Mutating a minibinder against a DUF1876 family protein

The target was a DUF1876 family protein from Nocardioidaceae.

Target sequence: MSVTSVNSRHARLDVQLDGIRISRSPSDAARRDTEPVELVAWDDVTGASVERTAKGRAVVRIGVRGVQAPADHRDDRYAVKAGSDQTDDADVVAALVNDEVATRNRWRDLAGRDPSSADDVPAGI

Starting minibinder sequence: MKRLTEREAREIFATYGLFSGILYAKEEGYDLASPEQFELFERLAAESPNPEVIVRFYKKTFGIN

Modelled complex:
Amino acid sequence: MSVTSVNSRHARLDVQLDGIRISRSPSDAARRDTEPVELVAWDDVTGASVERTAKGRAVVRIGVRGVQAPADHRDDRYAVKAGSDQTDDADVVAALVNDEVATRNRWRDLAGRDPSSADDVPAGI
Amino acid sequence: MKRLTEREAREIFATYGLFSGILYAKEEGYDLASPEQFELFERLAAESPNPEVIVRFYKKTFGIN
């Protein structure tokens, strides 16, 4: 199977057929006030981005419809830090998400709507 | 191993996004490795933000060099 996931000791993000699955240790889930396993359906995904920490680790952040992302990725229930050996994998995962979202919007909305929003959730949301 | 006609492949990628369409075909046991199906996918991928990444994923998934 090609690379479709990133993980750290406390969290994992899987890109799969029905959406994006985020799994966290109980302590990490409690800290972020979220369920230990959450599935974000593709129709709710608006995009993905990769942010670098001061130490150079990649953090994949998932944009979710109707959800304003916090400034700090450590407070974001849709952010997963990749392992130190997964910096390139994080970029691949984010690209797969962005390609999926872009092509879902184009094909499924052709008859009635063409969402032309920015690649990620706009900063003004 | 299941095979898809070009028409069926077009319908999959018209129904799903590029990533989920690849996974759907793989999970259903279809083989999209033919040159005609790959060339079609390349045309669809050219409109996506990261065509090289999604094309590489397609190749890996269906065993194309």

All structures and binding effects described here were computed, and none was measured.

The first mutant, F13L/P49E, was predicted to make the binder far worse at holding the target, and the starting design was retained. Binder F13, in helix 1, had only grazed target W107, while P49, in a binder loop, had rested against target D99 and A102. The mutant could not be placed reliably on the target. A glutamate near D99 may have been repelled, and losing proline may have loosened the loop, but neither mutation was tested alone.

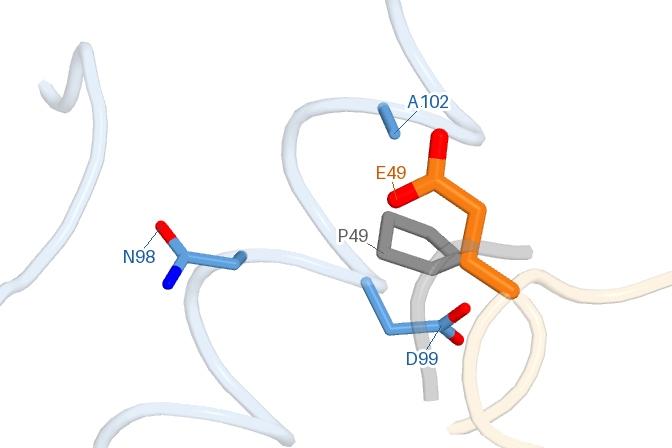
P49E with target N98, D99 and A102, showing the old side chain in gray, the new one in orange and target residues in blue. Throughout, dashed lines are the polar contacts of just the one model drawn; only those that persist from model to model count as bonds in the text.

Under R10L, predicted affinity for the target went up sharply, and this became the best design so far. Neither arginine nor leucine at this helix 1 position kept a steady contact with the target. Elsewhere, binder S20 gained a hydrogen bond to target R104, and binder P49 reached target N98. The benefit therefore seemed indirect, perhaps a change in how helix 1 settled, though the contacts did not establish a cause.

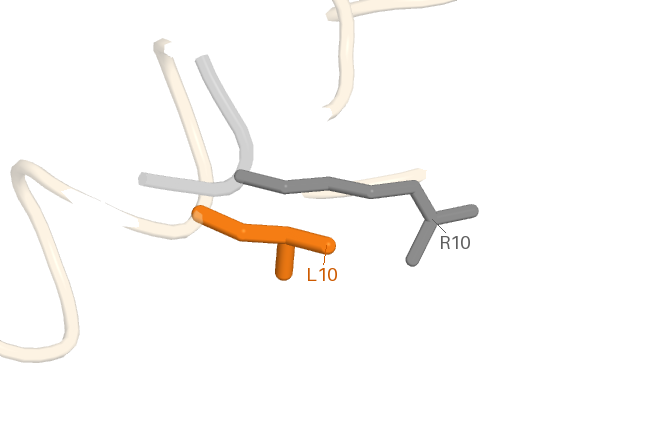
R10L, with no target residue near enough to be drawn.

With A14R added to R10L, the complex was expected to form far less readily. Binder A14, in helix 1, had lain against target W107, and arginine did too. Binder S20 picked up target L17, but the recently gained contacts with target R104 and N98 disappeared. A long, charged side chain probably fitted beside the tryptophan ring less well than a methyl group.

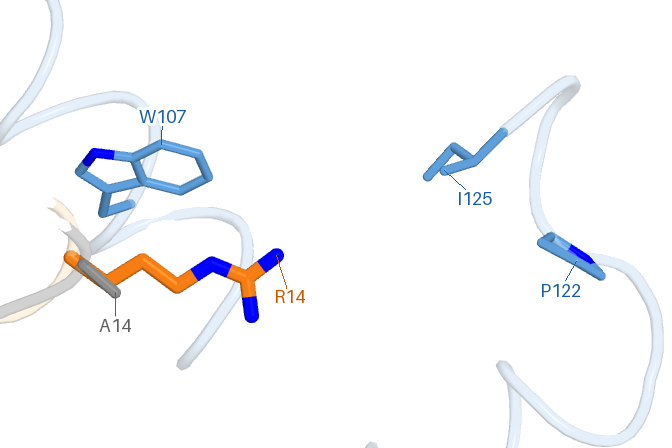
A14R with target W107, P122 and I125.

The A14R/E47D mutant was dropped, as it was modelled to bind far worse than the best design so far. The contact changes seen with A14R recurred. In addition, the salt bridge from binder E47, in helix 3, to target R106 dwindled to a marginal contact, consistent with aspartate's shorter reach. Since A14R alone had already done badly, the cost of E47D was unclear.

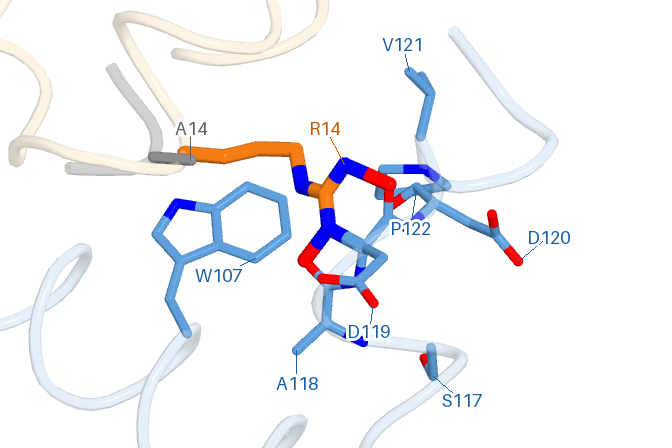
A14R in the double mutant, with target W107 and the stretch from S117 to P122.

Under S20E/L23T, the computed interface became much weaker. In binder helix 2, S20 had hydrogen-bonded to target E100 and R104, and L23 had leaned on target Q16 and L17. No dependable bound arrangement emerged for the mutant. Glutamate could have brought bulk and like charge too near E100, and threonine could have offered too little nonpolar surface; their effects could not be separated.

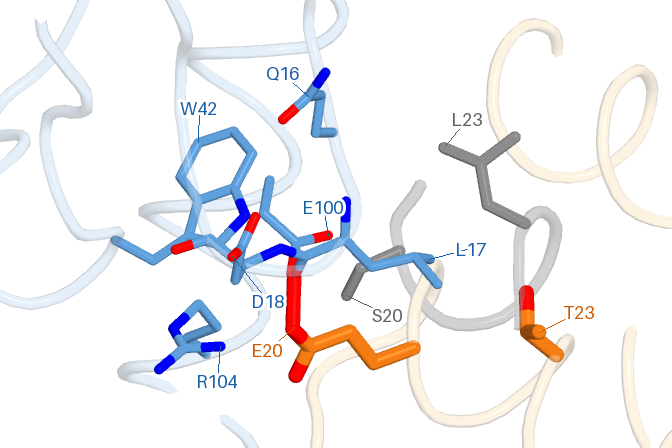
S20E/L23T with target Q16, L17, D18, W42, E100 and R104.

Introduced into the best design so far, L23F was a major setback for predicted binding. Leucine had fitted against target Q16 and L17, whereas with phenylalanine the binder's position on the target became uncertain. Hydrophobicity alone was apparently insufficient here, and the rigid ring may have been the wrong size or shape.

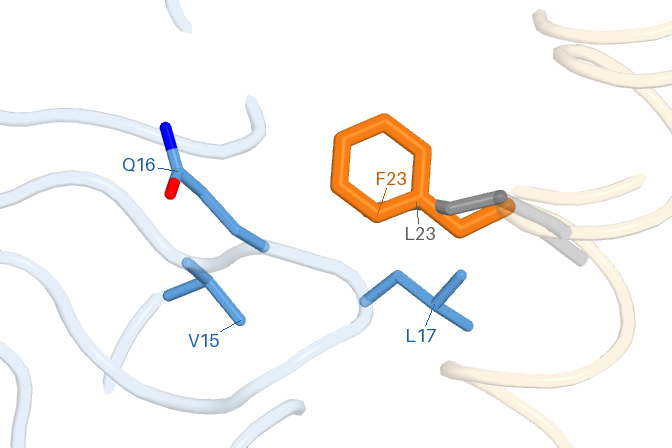
L23F with target V15, Q16 and L17.

According to the prediction, N50D made the binder about as good at holding the target as before, and N50 was retained. This binder loop residue kept its contact with target A95 and its backbone hydrogen bond to target D99, but lost its side-chain hydrogen bond and packing with D99. That suggested the backbone interaction mattered more than the amide.

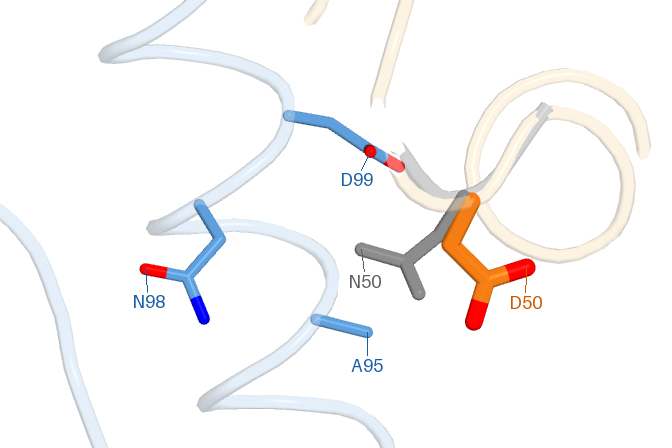
N50D with target A95, N98 and D99.

Under L18N/K60L, computed affinity went down. Binder L18, in helix 2, had touched target T103 and made backbone hydrogen bonds to target E100 and T103. Asparagine preserved these and added hydrogen bonds to target D99 and R106, while the contacts of binder S20 with target R104 and binder P49 with target N98 vanished. In helix 4, K60L removed a faint contact with target S2. The new polar bonds may not have repaid the cost of shedding water, although either mutation could have been responsible.

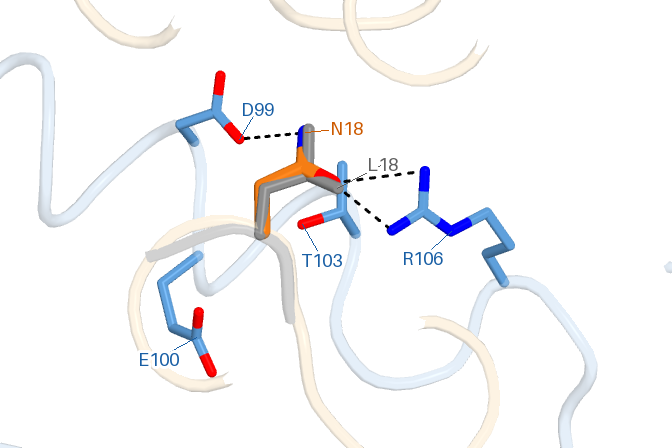
L18N with target D99, E100, T103 and R106.

When the binder underwent L18V/K60R, its complex was predicted to form far less readily. Binder L18 had sat against target T103 and binder K60 had brushed target S2, but the mutant gave no trustworthy placement for comparison. Valine branches close to the backbone and might have disturbed the hydrogen bonds at the start of helix 2, though a contribution from arginine could not be excluded.

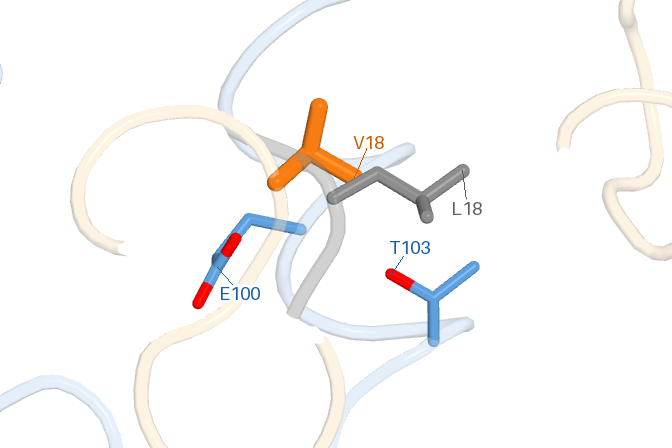
L18V laid onto the earlier design's pose, with target E100 and T103.

The F57H mutant was discarded, with far worse predicted binding. Binder F57, in helix 4, had spanned target S2, T4 and L96, and with histidine no convincing complex was found. The smaller, more polar ring probably could not replace phenylalanine's nonpolar packing across this patch.

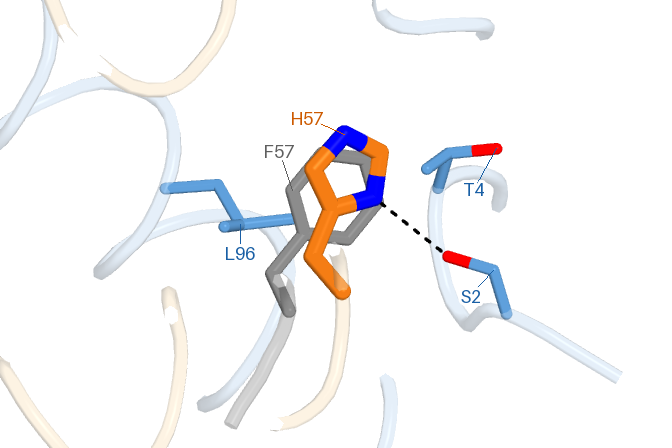
F57H with target S2, T4 and L96.

Under S20A/K60E, the modelled interface became stronger, and both mutations joined R10L in the best design so far. Binder A20 gave up serine's side-chain hydrogen bonds to target E100 and R104 but kept the backbone bond to E100. Binder E60 hydrogen-bonded to target S2, which lysine had hardly reached. The binder backbone also gained a bond from Y16 to target R104 and lost one from G17 to target E100. Alanine's preference for helices and the new bond to S2 were both plausible benefits, but neither was isolated.

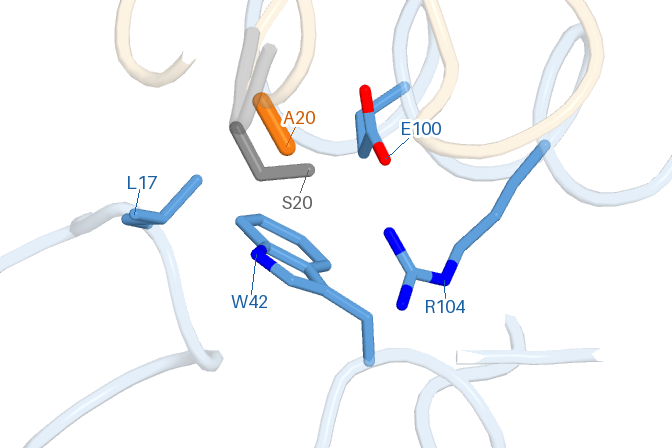
S20A with target L17, W42, E100 and R104.

Introduced into this new design, L18S/L23R was a large setback for expected binding. Binder S18 hydrogen-bonded to target E100 and touched W107 but let go of T103, while binder R23 kept target L17 and lost Q16. The binder shifted, bringing its L10 against target W107, L110 and A111 and pulling its F19 off target T4, V15 and Q16. One or both of the replaced leucines may have helped keep helix 2 seated.

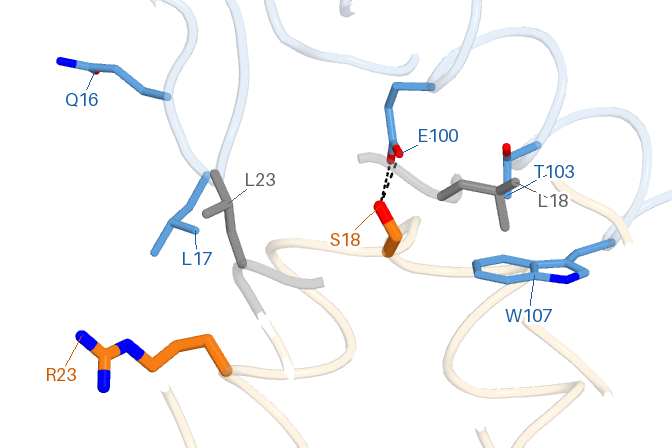
L18S/L23R with target Q16, L17, E100, T103 and W107.

According to the prediction, V53L made the binder worse at holding the target. Valine in helix 4 had nestled against target A95 and L96, and leucine also reached target V92. However, binder S48, P49 and N50 lost their packing with target D99, N98 and A95, respectively. Despite new contacts near target R106 and W107, the longer side chain seemed to have nudged this loop out of place.

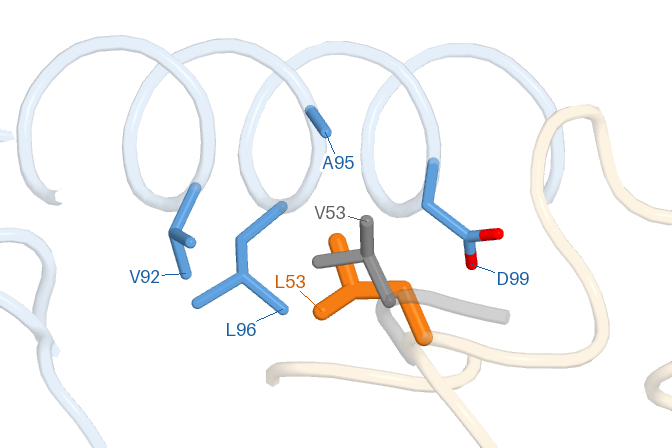
V53L with target V92, A95, L96 and D99.

Under A20G, predicted affinity fell. Glycine retained the backbone bond to target E100, but binder L18 lost its own, binder Y16 lost its bond to target R104, and binder F19 left target Q16. Gains such as binder Y24 meeting target L17 did not compensate. Glycine's flexibility may have made the first turn of helix 2 less orderly.

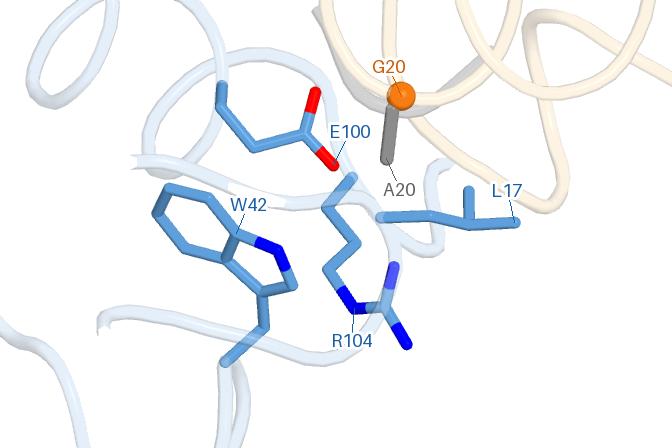
A20G with target L17, W42, E100 and R104.

With A20L, the complex was expected to form far less readily. Leucine kept the backbone bond to target E100 and pressed against target L17, W42 and E100. Meanwhile, binder F19 and L23 both lost target Q16, and binder Y16 lost its bond to target R104. The added bulk appeared to make its contacts at the expense of its neighbors.

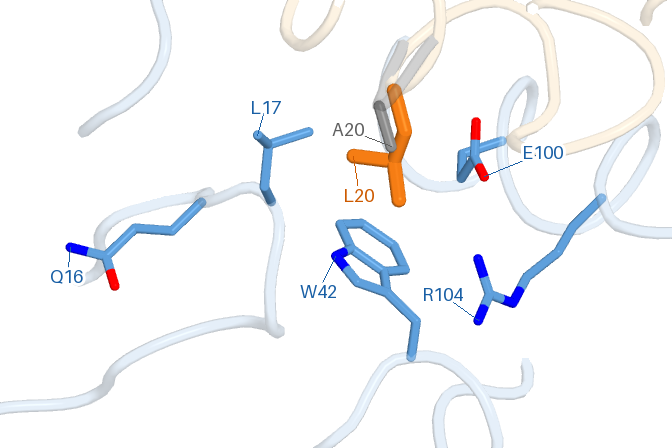
A20L with target Q16, L17, W42, E100 and R104.

The E60W mutant was set aside because it was computed to bind worse. Tryptophan lay against target M1 and S2 in place of glutamate's hydrogen bond to S2, and binder E47 formed a salt bridge with target R106. Covering the probably mobile end of the target chain with a large ring seemed less useful than a polar contact.

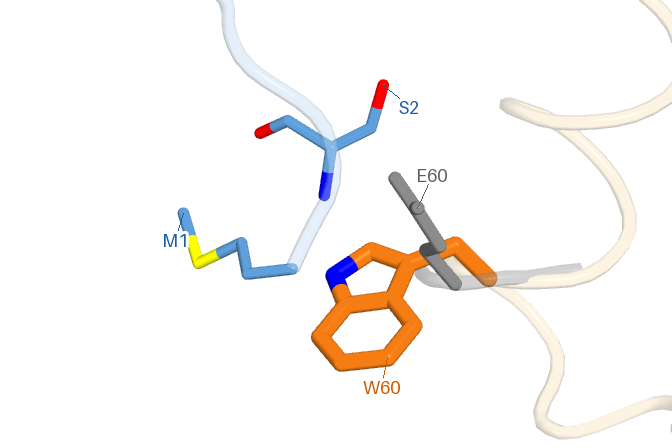
E60W with target M1 and S2.

Under A14G/L18H, the predicted interface became much weaker. Binder G14 kept alanine's backbone hydrogen bonds with target N105 and R106 and added one with W107, but no longer packed against that residue. Binder H18 reproduced leucine's contacts with target E100 and T103, while the binder loop lost packing with target A95, N98 and D99. Removing the methyl group or adding a polar ring could each have unsettled the fit.

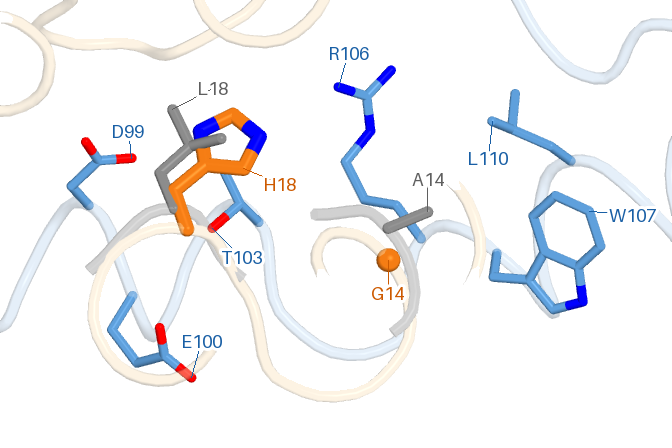
A14G/L18H with target D99, E100, T103, R106, W107 and L110.

Introduced into the best design so far, L18I was a setback for modelled binding. Isoleucine kept the backbone bonds to target E100 and T103 and extended its packing from T103 to target D99 and W107. Yet binder A14 lost its packing with W107, binder I54 with D99, and binder P49 with target N98. Moving the branch nearer the backbone seemed enough to displace other residues from their partners.

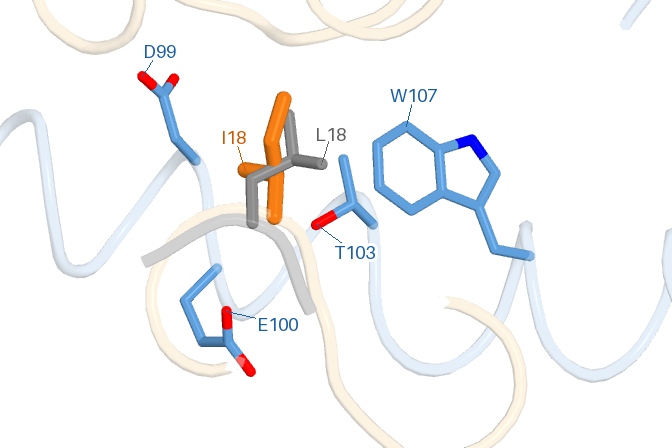
L18I with target D99, E100, T103 and W107.

The best design overall carried R10L/S20A/K60E. It was predicted to bind far better than the starting design, and its interface was modelled with confidence.

Final sequence: MKRLTEREALEIFATYGLFAGILYAKEEGYDLASPEQFELFERLAAESPNPEVIVRFYKETFGIN

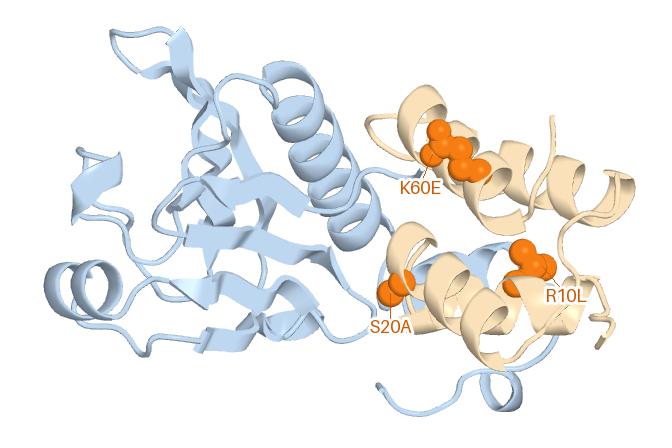
The whole final complex, with the target in pale blue, the binder in pale orange and side chains that differ from the start as orange spheres.

The predictions favored a binder that presented the backbone at the start of helix 2, positions 18 to 20, to target E100 and T103. Leucine did best at 18, where even isoleucine fell short. Position 20 suited a small residue, with alanine ahead of both glycine and leucine. Between them, binder F19 contacted target T4, V15, Q16, W42, L96 and E100; it looked central, though it was never mutated.

Around this core, the predictions favored closely sized nonpolar side chains: binder A14 against target W107, L23 against target Q16 and L17, V53 against target A95 and L96, and F57 against target S2, T4 and L96. The binder loop from S48 to N50 covered target D99, retaining proline at 49 and tolerating aspartate at 50. Leucine was strongly preferred to arginine at binder position 10 despite having no steady target contact, and glutamate at 60 supplied a hydrogen bond to target S2.

The changes to avoid, by these predictions, were extra bulk at binder positions 14, 20, 23, 53 and 60, glycine at 20 and a polar ring at 57. Glutamate at 20 or 49, near the target's E100 and D99, was also suspect, though only from paired mutations. New contacts often failed to help when neighboring residues lost theirs.